Reading a minibinder's interface with a barstar family protein

The target is a barstar family protein from Bacillales, or possibly one domain of it. Its sequence is: MKMLDGILMLQEPYIHLLVGEQESFDEIAEKNSYATNNESEVFLTVIEGNNCITPEHLMKEFAKKLKFPNYFGENWAAFDECINDLDWLDSEKYVLFIRNSDKLLLQNEEFNVFVDILNSAINEWVSGREYDSFPTPPTPFHVVLHCEKENEEKLDSILSNKNINKFEKIQI

The binder is a helical miniprotein of 81 residues, which starts as: MSNFEKKLQAMKNAKSPEKLQKIIREQLFISRHLEQAGVSIEKIKTAEDLREIIKKMVEKADGQNRPHLEKLLRVLDEILS

The site on the target combines helical residues, including Glu81, Asp85, Asp87 and Trp88, with loops spanning Lys67 to Tyr71, Asp90 to Glu92 and Asp132 to Thr139. All structures here are models, and every effect on binding is calculated rather than measured. Substitutions are always made in the current lead, initially the starting binder.

Q: Trial 1 is Lys22→Thr/Gln36→Leu. Lys22 in helix 2 hydrogen-bonds to target Ser133, while Gln36 in helix 3 hydrogen-bonds to target Asn70 and rests against Tyr71. What happens?

A: Predicted binding is weaker. Thr22 only grazes Ser133 and Leu36 has no lasting contact, although binder Met1 gains a backbone hydrogen bond to target Glu92. The lost polar contacts probably matter, but the cost cannot be assigned to either substitution.

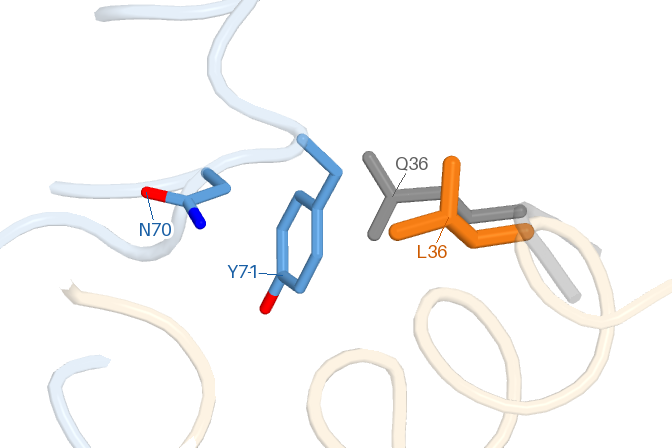
Gln36→Leu beside target Asn70 and Tyr71, with the old side chain gray, the new one orange and target residues blue. Each close-up shows one of several predicted models, with close polar atoms joined by dashes; the discussion ignores those that don't recur across predictions.

Q: Trial 2 is Asn65→Val, in helix 5. Asn65 lies against target Asn70, hydrogen-bonding to its side chain and backbone. How does valine compare?

A: The predicted effect is negative. Val65 makes no persistent contact, binder His68 loses its bond to the target Lys67 backbone, and contacts around the binder's N-terminus shift. Valine's side chain cannot hydrogen-bond, which likely loosens the hold on this loop.

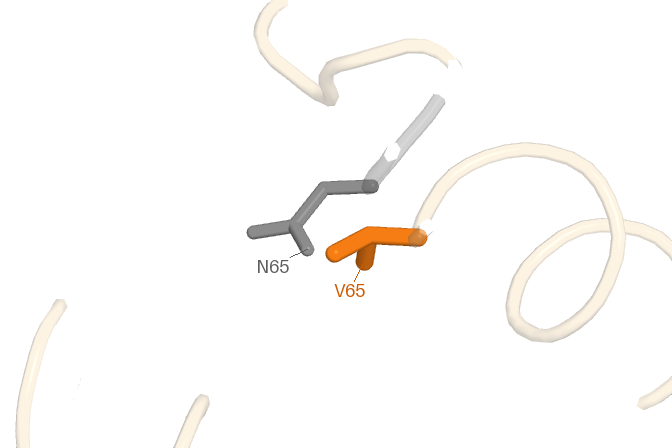
Asn65→Val, with the old binder laid onto the new pose and no target residue near enough to draw.

Q: Trial 3 is Phe29→Gln, in helix 3. Phe29 nestles against target Pro69, Asp87 and Trp88, with a backbone hydrogen bond to Asp85. What does glutamine do here?

A: It is predicted to be very harmful, and no reliable bound arrangement emerges. The phenyl ring probably provides a hydrophobic anchor against proline and tryptophan that a flexible, polar side chain cannot replace.

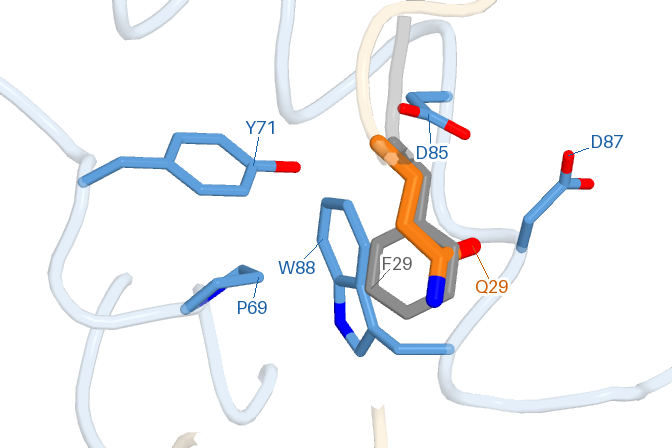
Phe29→Gln with target Pro69, Tyr71, Asp85, Asp87 and Trp88.

Q: Trial 4 is Phe4→Pro, near the start of helix 1, where Phe4 leans on target Asp87 and Asp90. How does the binder fare?

A: Predicted binding is far weaker, and the binder cannot be placed with confidence. Proline has little reach, constrains the backbone and lacks an amide hydrogen, any of which could spoil the fit beside Asp90.

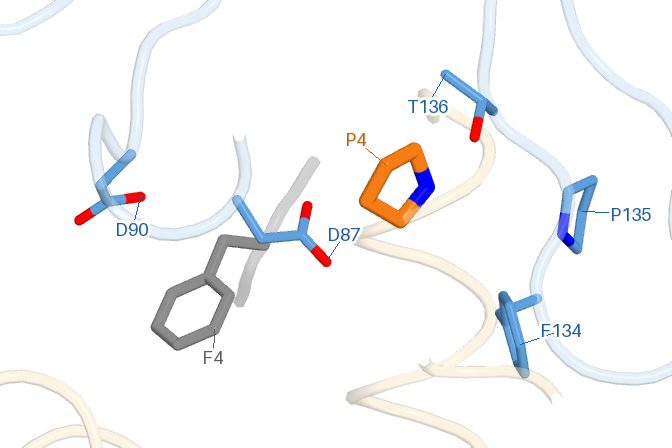
Phe4→Pro laid onto the earlier design's pose, near target Asp87, Asp90 and Phe134.

Q: Trial 5 is Met1→Asp/Glu26→Trp. The terminal Met1 just brushes target Glu92, and Glu26 in helix 2 hydrogen-bonds to target Ser133. What follows?

A: The pair is predicted to weaken binding sharply, leaving the pose uncertain. Aspartate brings negative charge toward Glu92, and tryptophan replaces a hydrogen-bond acceptor with a bulky ring. Either could be responsible.

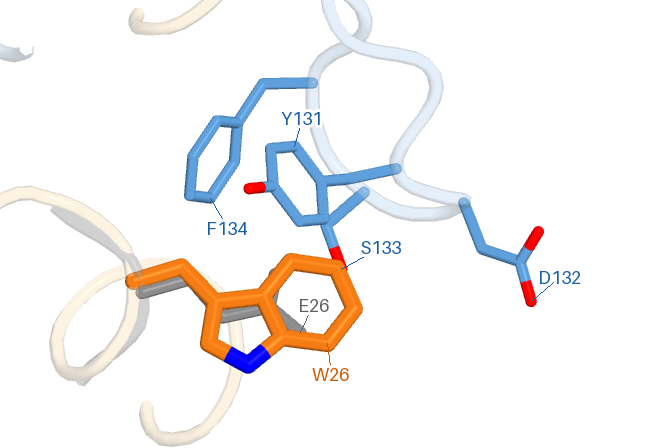
Glu26→Trp laid onto the earlier design's pose, beside target Tyr131, Asp132, Ser133 and Phe134.

Q: Trial 6 is Gln27→Leu. Gln27 sits in the loop between helices 2 and 3 and makes only glancing contact with target Asp87. What is the effect?

A: The predicted effect is strongly negative, with no dependable pose. So faint a contact does not explain this. Gln27 may help shape the turn that presents binder Phe29.

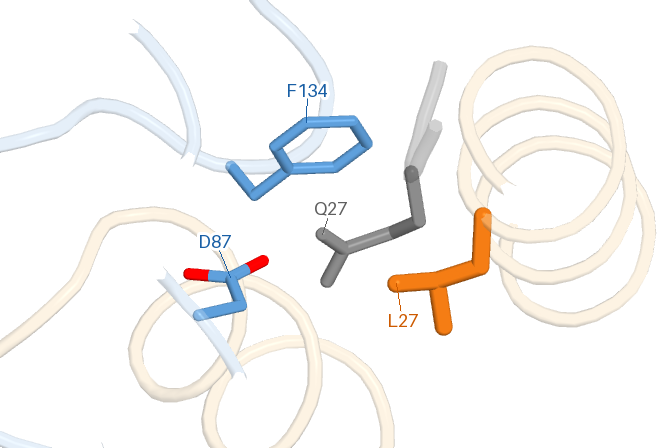
Gln27→Leu laid onto the earlier design's pose, near target Asp87 and Phe134.

Q: Trial 7 is Lys7→Asp, in helix 1. Lys7 forms a salt bridge with target Asp87 and lies along Phe134. What comes of reversing the charge?

A: The reversal is predicted to be severely harmful, and the modelled complex becomes unreliable. Aspartate would face a like charge at Asp87, and it lacks the long hydrocarbon stem that lysine lays on the aromatic ring.

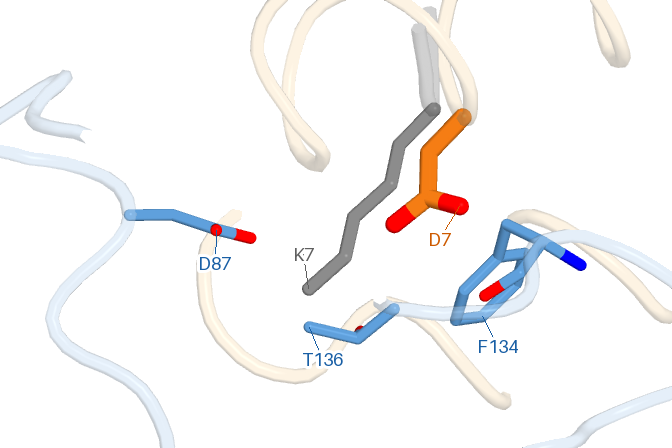
Lys7→Asp laid onto the earlier design's pose, with target Asp87, Phe134 and Thr136.

Q: Trial 8 is Phe4→Leu, again replacing the ring that meets target Asp87 and Asp90. How does leucine fare?

A: It is predicted to strengthen binding, and this variant becomes the current lead. Leu4 sits against Asp90 and hydrogen-bonds to it through the backbone, while binder Glu5 no longer lies close to that like charge. A smaller hydrophobic side chain may let the helix tip settle better, and leucine keeps the amide hydrogen that proline lacks.

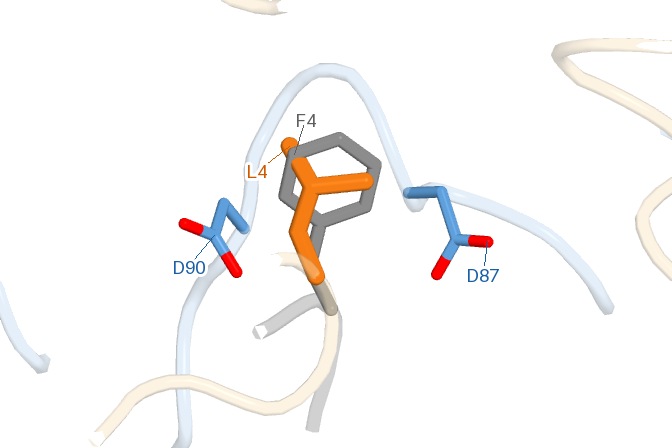
Phe4→Leu beside target Asp87 and Asp90.

Q: Trial 9 is His33→Trp, in helix 3, where His33 rests on target Tyr71. What does a larger ring do?

A: Predicted binding is much weaker, even though Trp33 reaches target Pro69 and Asn70 as well as Tyr71. The contacts alone do not account for the loss. The indole may crowd this loop, and touching more of a surface need not mean fitting it better.

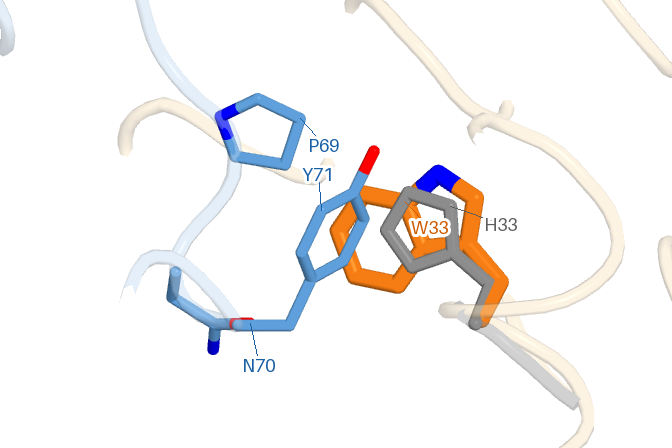
His33→Trp with target Pro69, Asn70 and Tyr71.

Q: Trial 10 is Lys7→Arg/Glu26→Trp. Lys7 pairs with target Asp87 and touches Phe134. In the current lead, Glu26 lies against target Asp132, despite their like charges, and hydrogen-bonds to the side chain and backbone of Ser133. What results?

A: The combination is predicted to be highly harmful and yields no trustworthy pose. Arginine preserves the charge, so suspicion falls on Trp26, which also appears in trial 5. Neither substitution is tested alone, however.

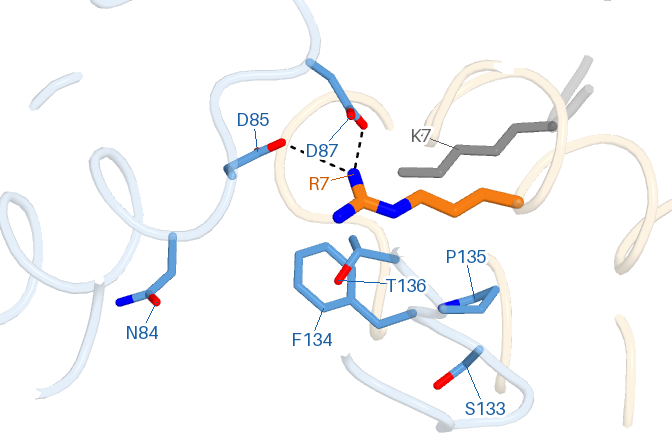
Lys7→Arg among target residues including Asp85, Asp87 and Phe134.

Q: Trial 11 is Glu26→Lys, putting a positive charge in place of the glutamate that touches target Asp132 and bonds to Ser133. How does it compare?

A: The predicted effect is large and negative. Lys26 finds no stable partner, and new contacts from binder Ala10 and Ile23 to target Phe134 do not compensate. Accepting hydrogen bonds from Ser133, which lysine's side chain cannot do, seems more important than complementing Asp132.

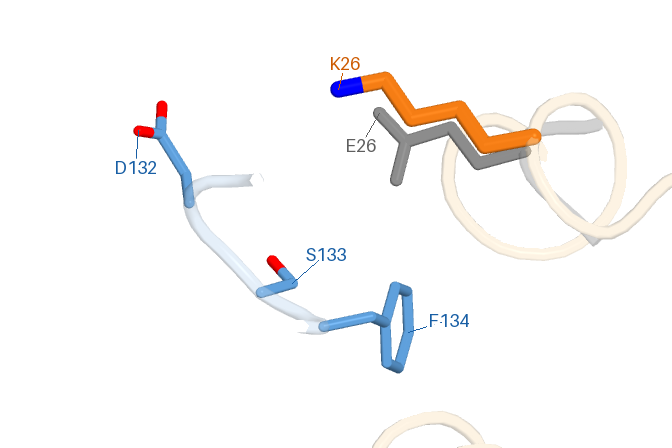
Glu26→Lys beside target Asp132, Ser133 and Phe134.

Q: Trial 12 is Glu26→Gln, which keeps the shape of the side chain meeting target Asp132 and Ser133 but removes its charge. What happens?

A: Glutamine is predicted to weaken binding, though less than lysine. Gln26 still touches and hydrogen-bonds to Ser133, but the bond to that residue's backbone and the contact with Asp132 are gone. A carboxylate, with both oxygens able to accept hydrogen bonds, appears to suit this loop better.

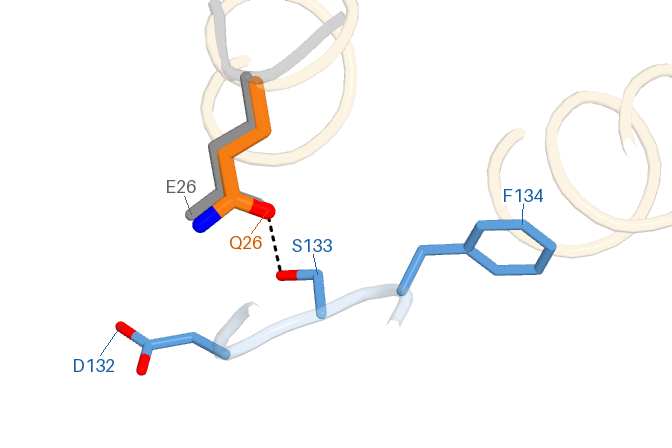
Glu26→Gln beside target Asp132, Ser133 and Phe134.

Q: Trial 13 is Asn3→Arg, at the start of helix 1. In the current lead, Asn3 touches target Pro137. What does arginine do?

A: It is predicted to be helpful and is carried forward alongside Leu4. Arg3 lies against target Glu92, Pro137 and Thr139, and hydrogen-bonds to Thr139. Its length probably lets it span these loops, and its charge suits the acidic surroundings, although no salt bridge is modelled.

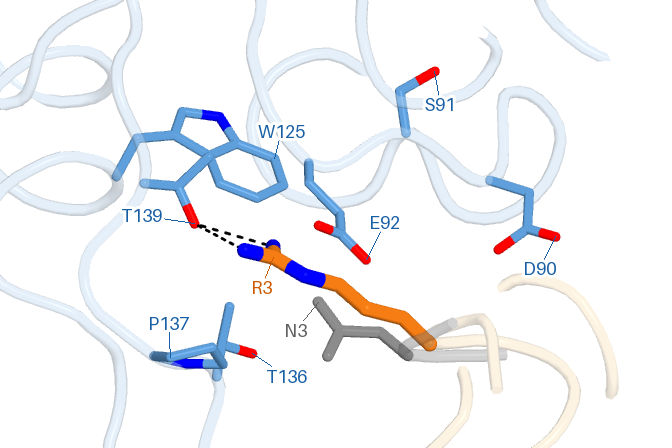
Asn3→Arg among target residues including Glu92, Pro137 and Thr139.

Q: Trial 14 is Gln36→Tyr. In the current lead, Gln36 rests against target Tyr71. How does an aromatic neighbour for that ring fare?

A: Predicted binding is weaker. Tyr36 touches both Asn70 and Tyr71 of the target, so lost contact is not the explanation. A rigid ring may fit this edge less comfortably than flexible glutamine.

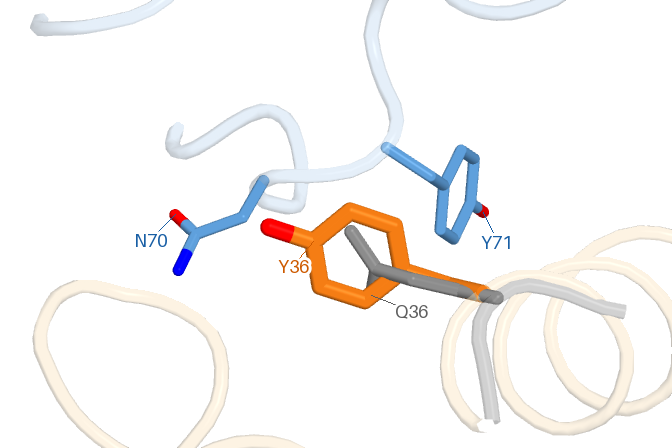
Gln36→Tyr beside target Asn70 and Tyr71.

Q: Trial 15 is Arg3→His, replacing the arginine that lies on target Glu92 and Pro137 and bonds to Thr139. What is the effect?

A: The predicted effect is heavily negative. His3 keeps those contacts, adds target Trp125 and Thr136, and forms a backbone-to-backbone bond with Ser91. But binder Leu4 loses its hold on target Asp90, and binder Gln36 leaves target Tyr71. The shorter side chain may draw the N-terminus into a new position at the expense of more valuable contacts.

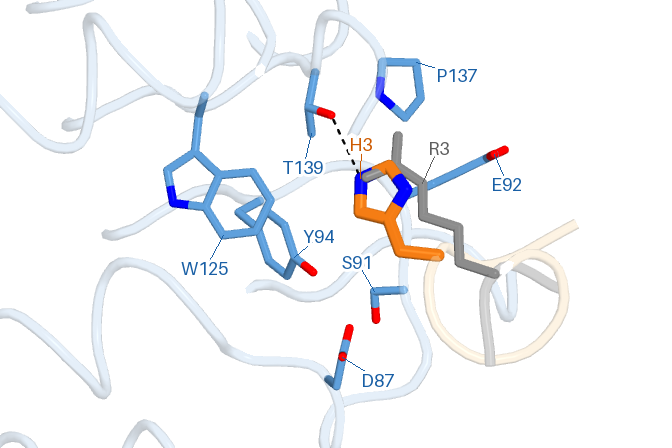
Arg3→His among target residues including Ser91, Glu92, Trp125, Pro137 and Thr139.

Q: Trial 16 is Asn13→Asp/Gln64→Ile. Asn13 in helix 1 has no regular contact with the target. Gln64 in helix 5 touches target Lys67 and hydrogen-bonds to the backbones of target Ala63 and Phe68. How does the pair compare?

A: Predicted binding is stronger, and both substitutions join the current lead. Asp13 stays clear of the target, while Ile64 gives up the hydrogen bonds and sits against Lys67 and Pro69. Hydrophobic contact with the lysine stem and proline ring is a plausible source of the gain, but an indirect effect of Asp13 cannot be excluded.

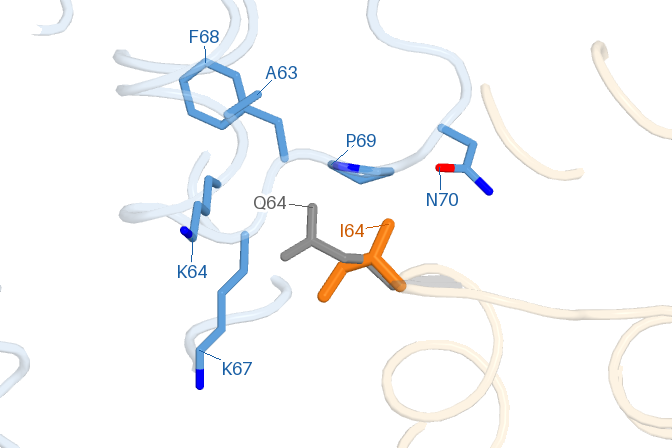
Gln64→Ile among target residues including Ala63, Lys67, Phe68 and Pro69.

Q: Trial 17 is His33→Met, exchanging the ring on target Tyr71 for a flexible side chain. What follows?

A: The substitution is predicted to be harmless but offers no clear gain, so His33 stays. Met33 still rests on Tyr71, which binder Phe29 now also touches, while binder Lys7 loses some contact with target Asp87. Together with trial 9, this suggests that moderate size matters more here than aromaticity.

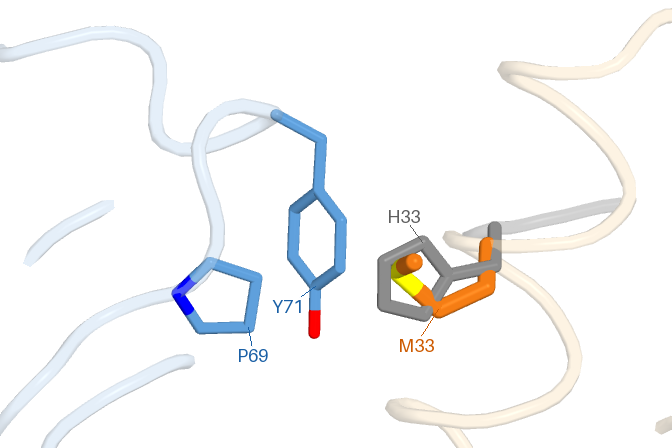
His33→Met beside target Pro69 and Tyr71.

The best design overall comes from trial 16 and carries Asn3→Arg/Phe4→Leu/Asn13→Asp/Gln64→Ile. Its predicted binding is far stronger than the starting binder's, and its interface is modelled with confidence. Its sequence is: MSRLEKKLQAMKDAKSPEKLQKIIREQLFISRHLEQAGVSIEKIKTAEDLREIIKKMVEKADGINRPHLEKLLRVLDEILS

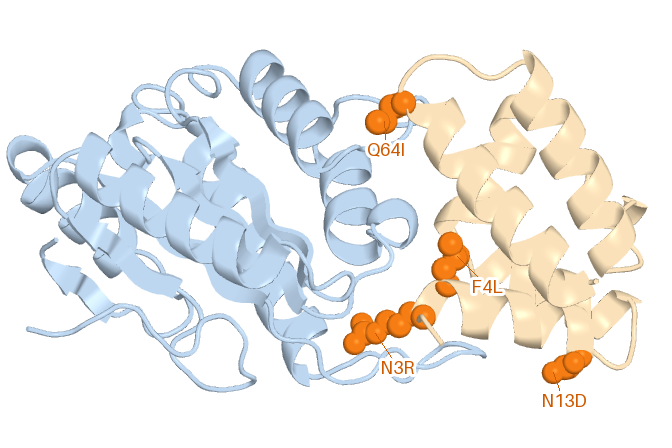
The whole final complex, with the target pale blue, the binder pale orange and side chains that differ from the start as orange spheres.

For this target, the predictions favor a binder with hydrophobic Phe29 against target Pro69 and Trp88, positive Lys7 at target Asp87, and acceptor side chains, Glu26 and Asn65, for target Ser133 and Asn70 respectively. At the tip of helix 1, they favor long, basic Arg3 reaching target Glu92 and Thr139, and Leu4 with its backbone free to bond to target Asp90. Beside target Tyr71, histidine or methionine suits binder position 33 and glutamine suits position 36. Ile64 against target Pro69 is favored only as tested, together with Asp13. Binder Arg32 and Lys71 form modelled salt bridges with target Glu81 and Asp90, though neither is varied.

The predictions disfavor larger rings at binder positions 33 and 36, histidine at 3, proline at 4, an acid at 7, glutamine at 29, and leucine in place of the loop's Gln27. They also disfavor trading away the hydrogen bonds at 26 and 65, even when the trade removes an apparent charge clash, as it does at 26.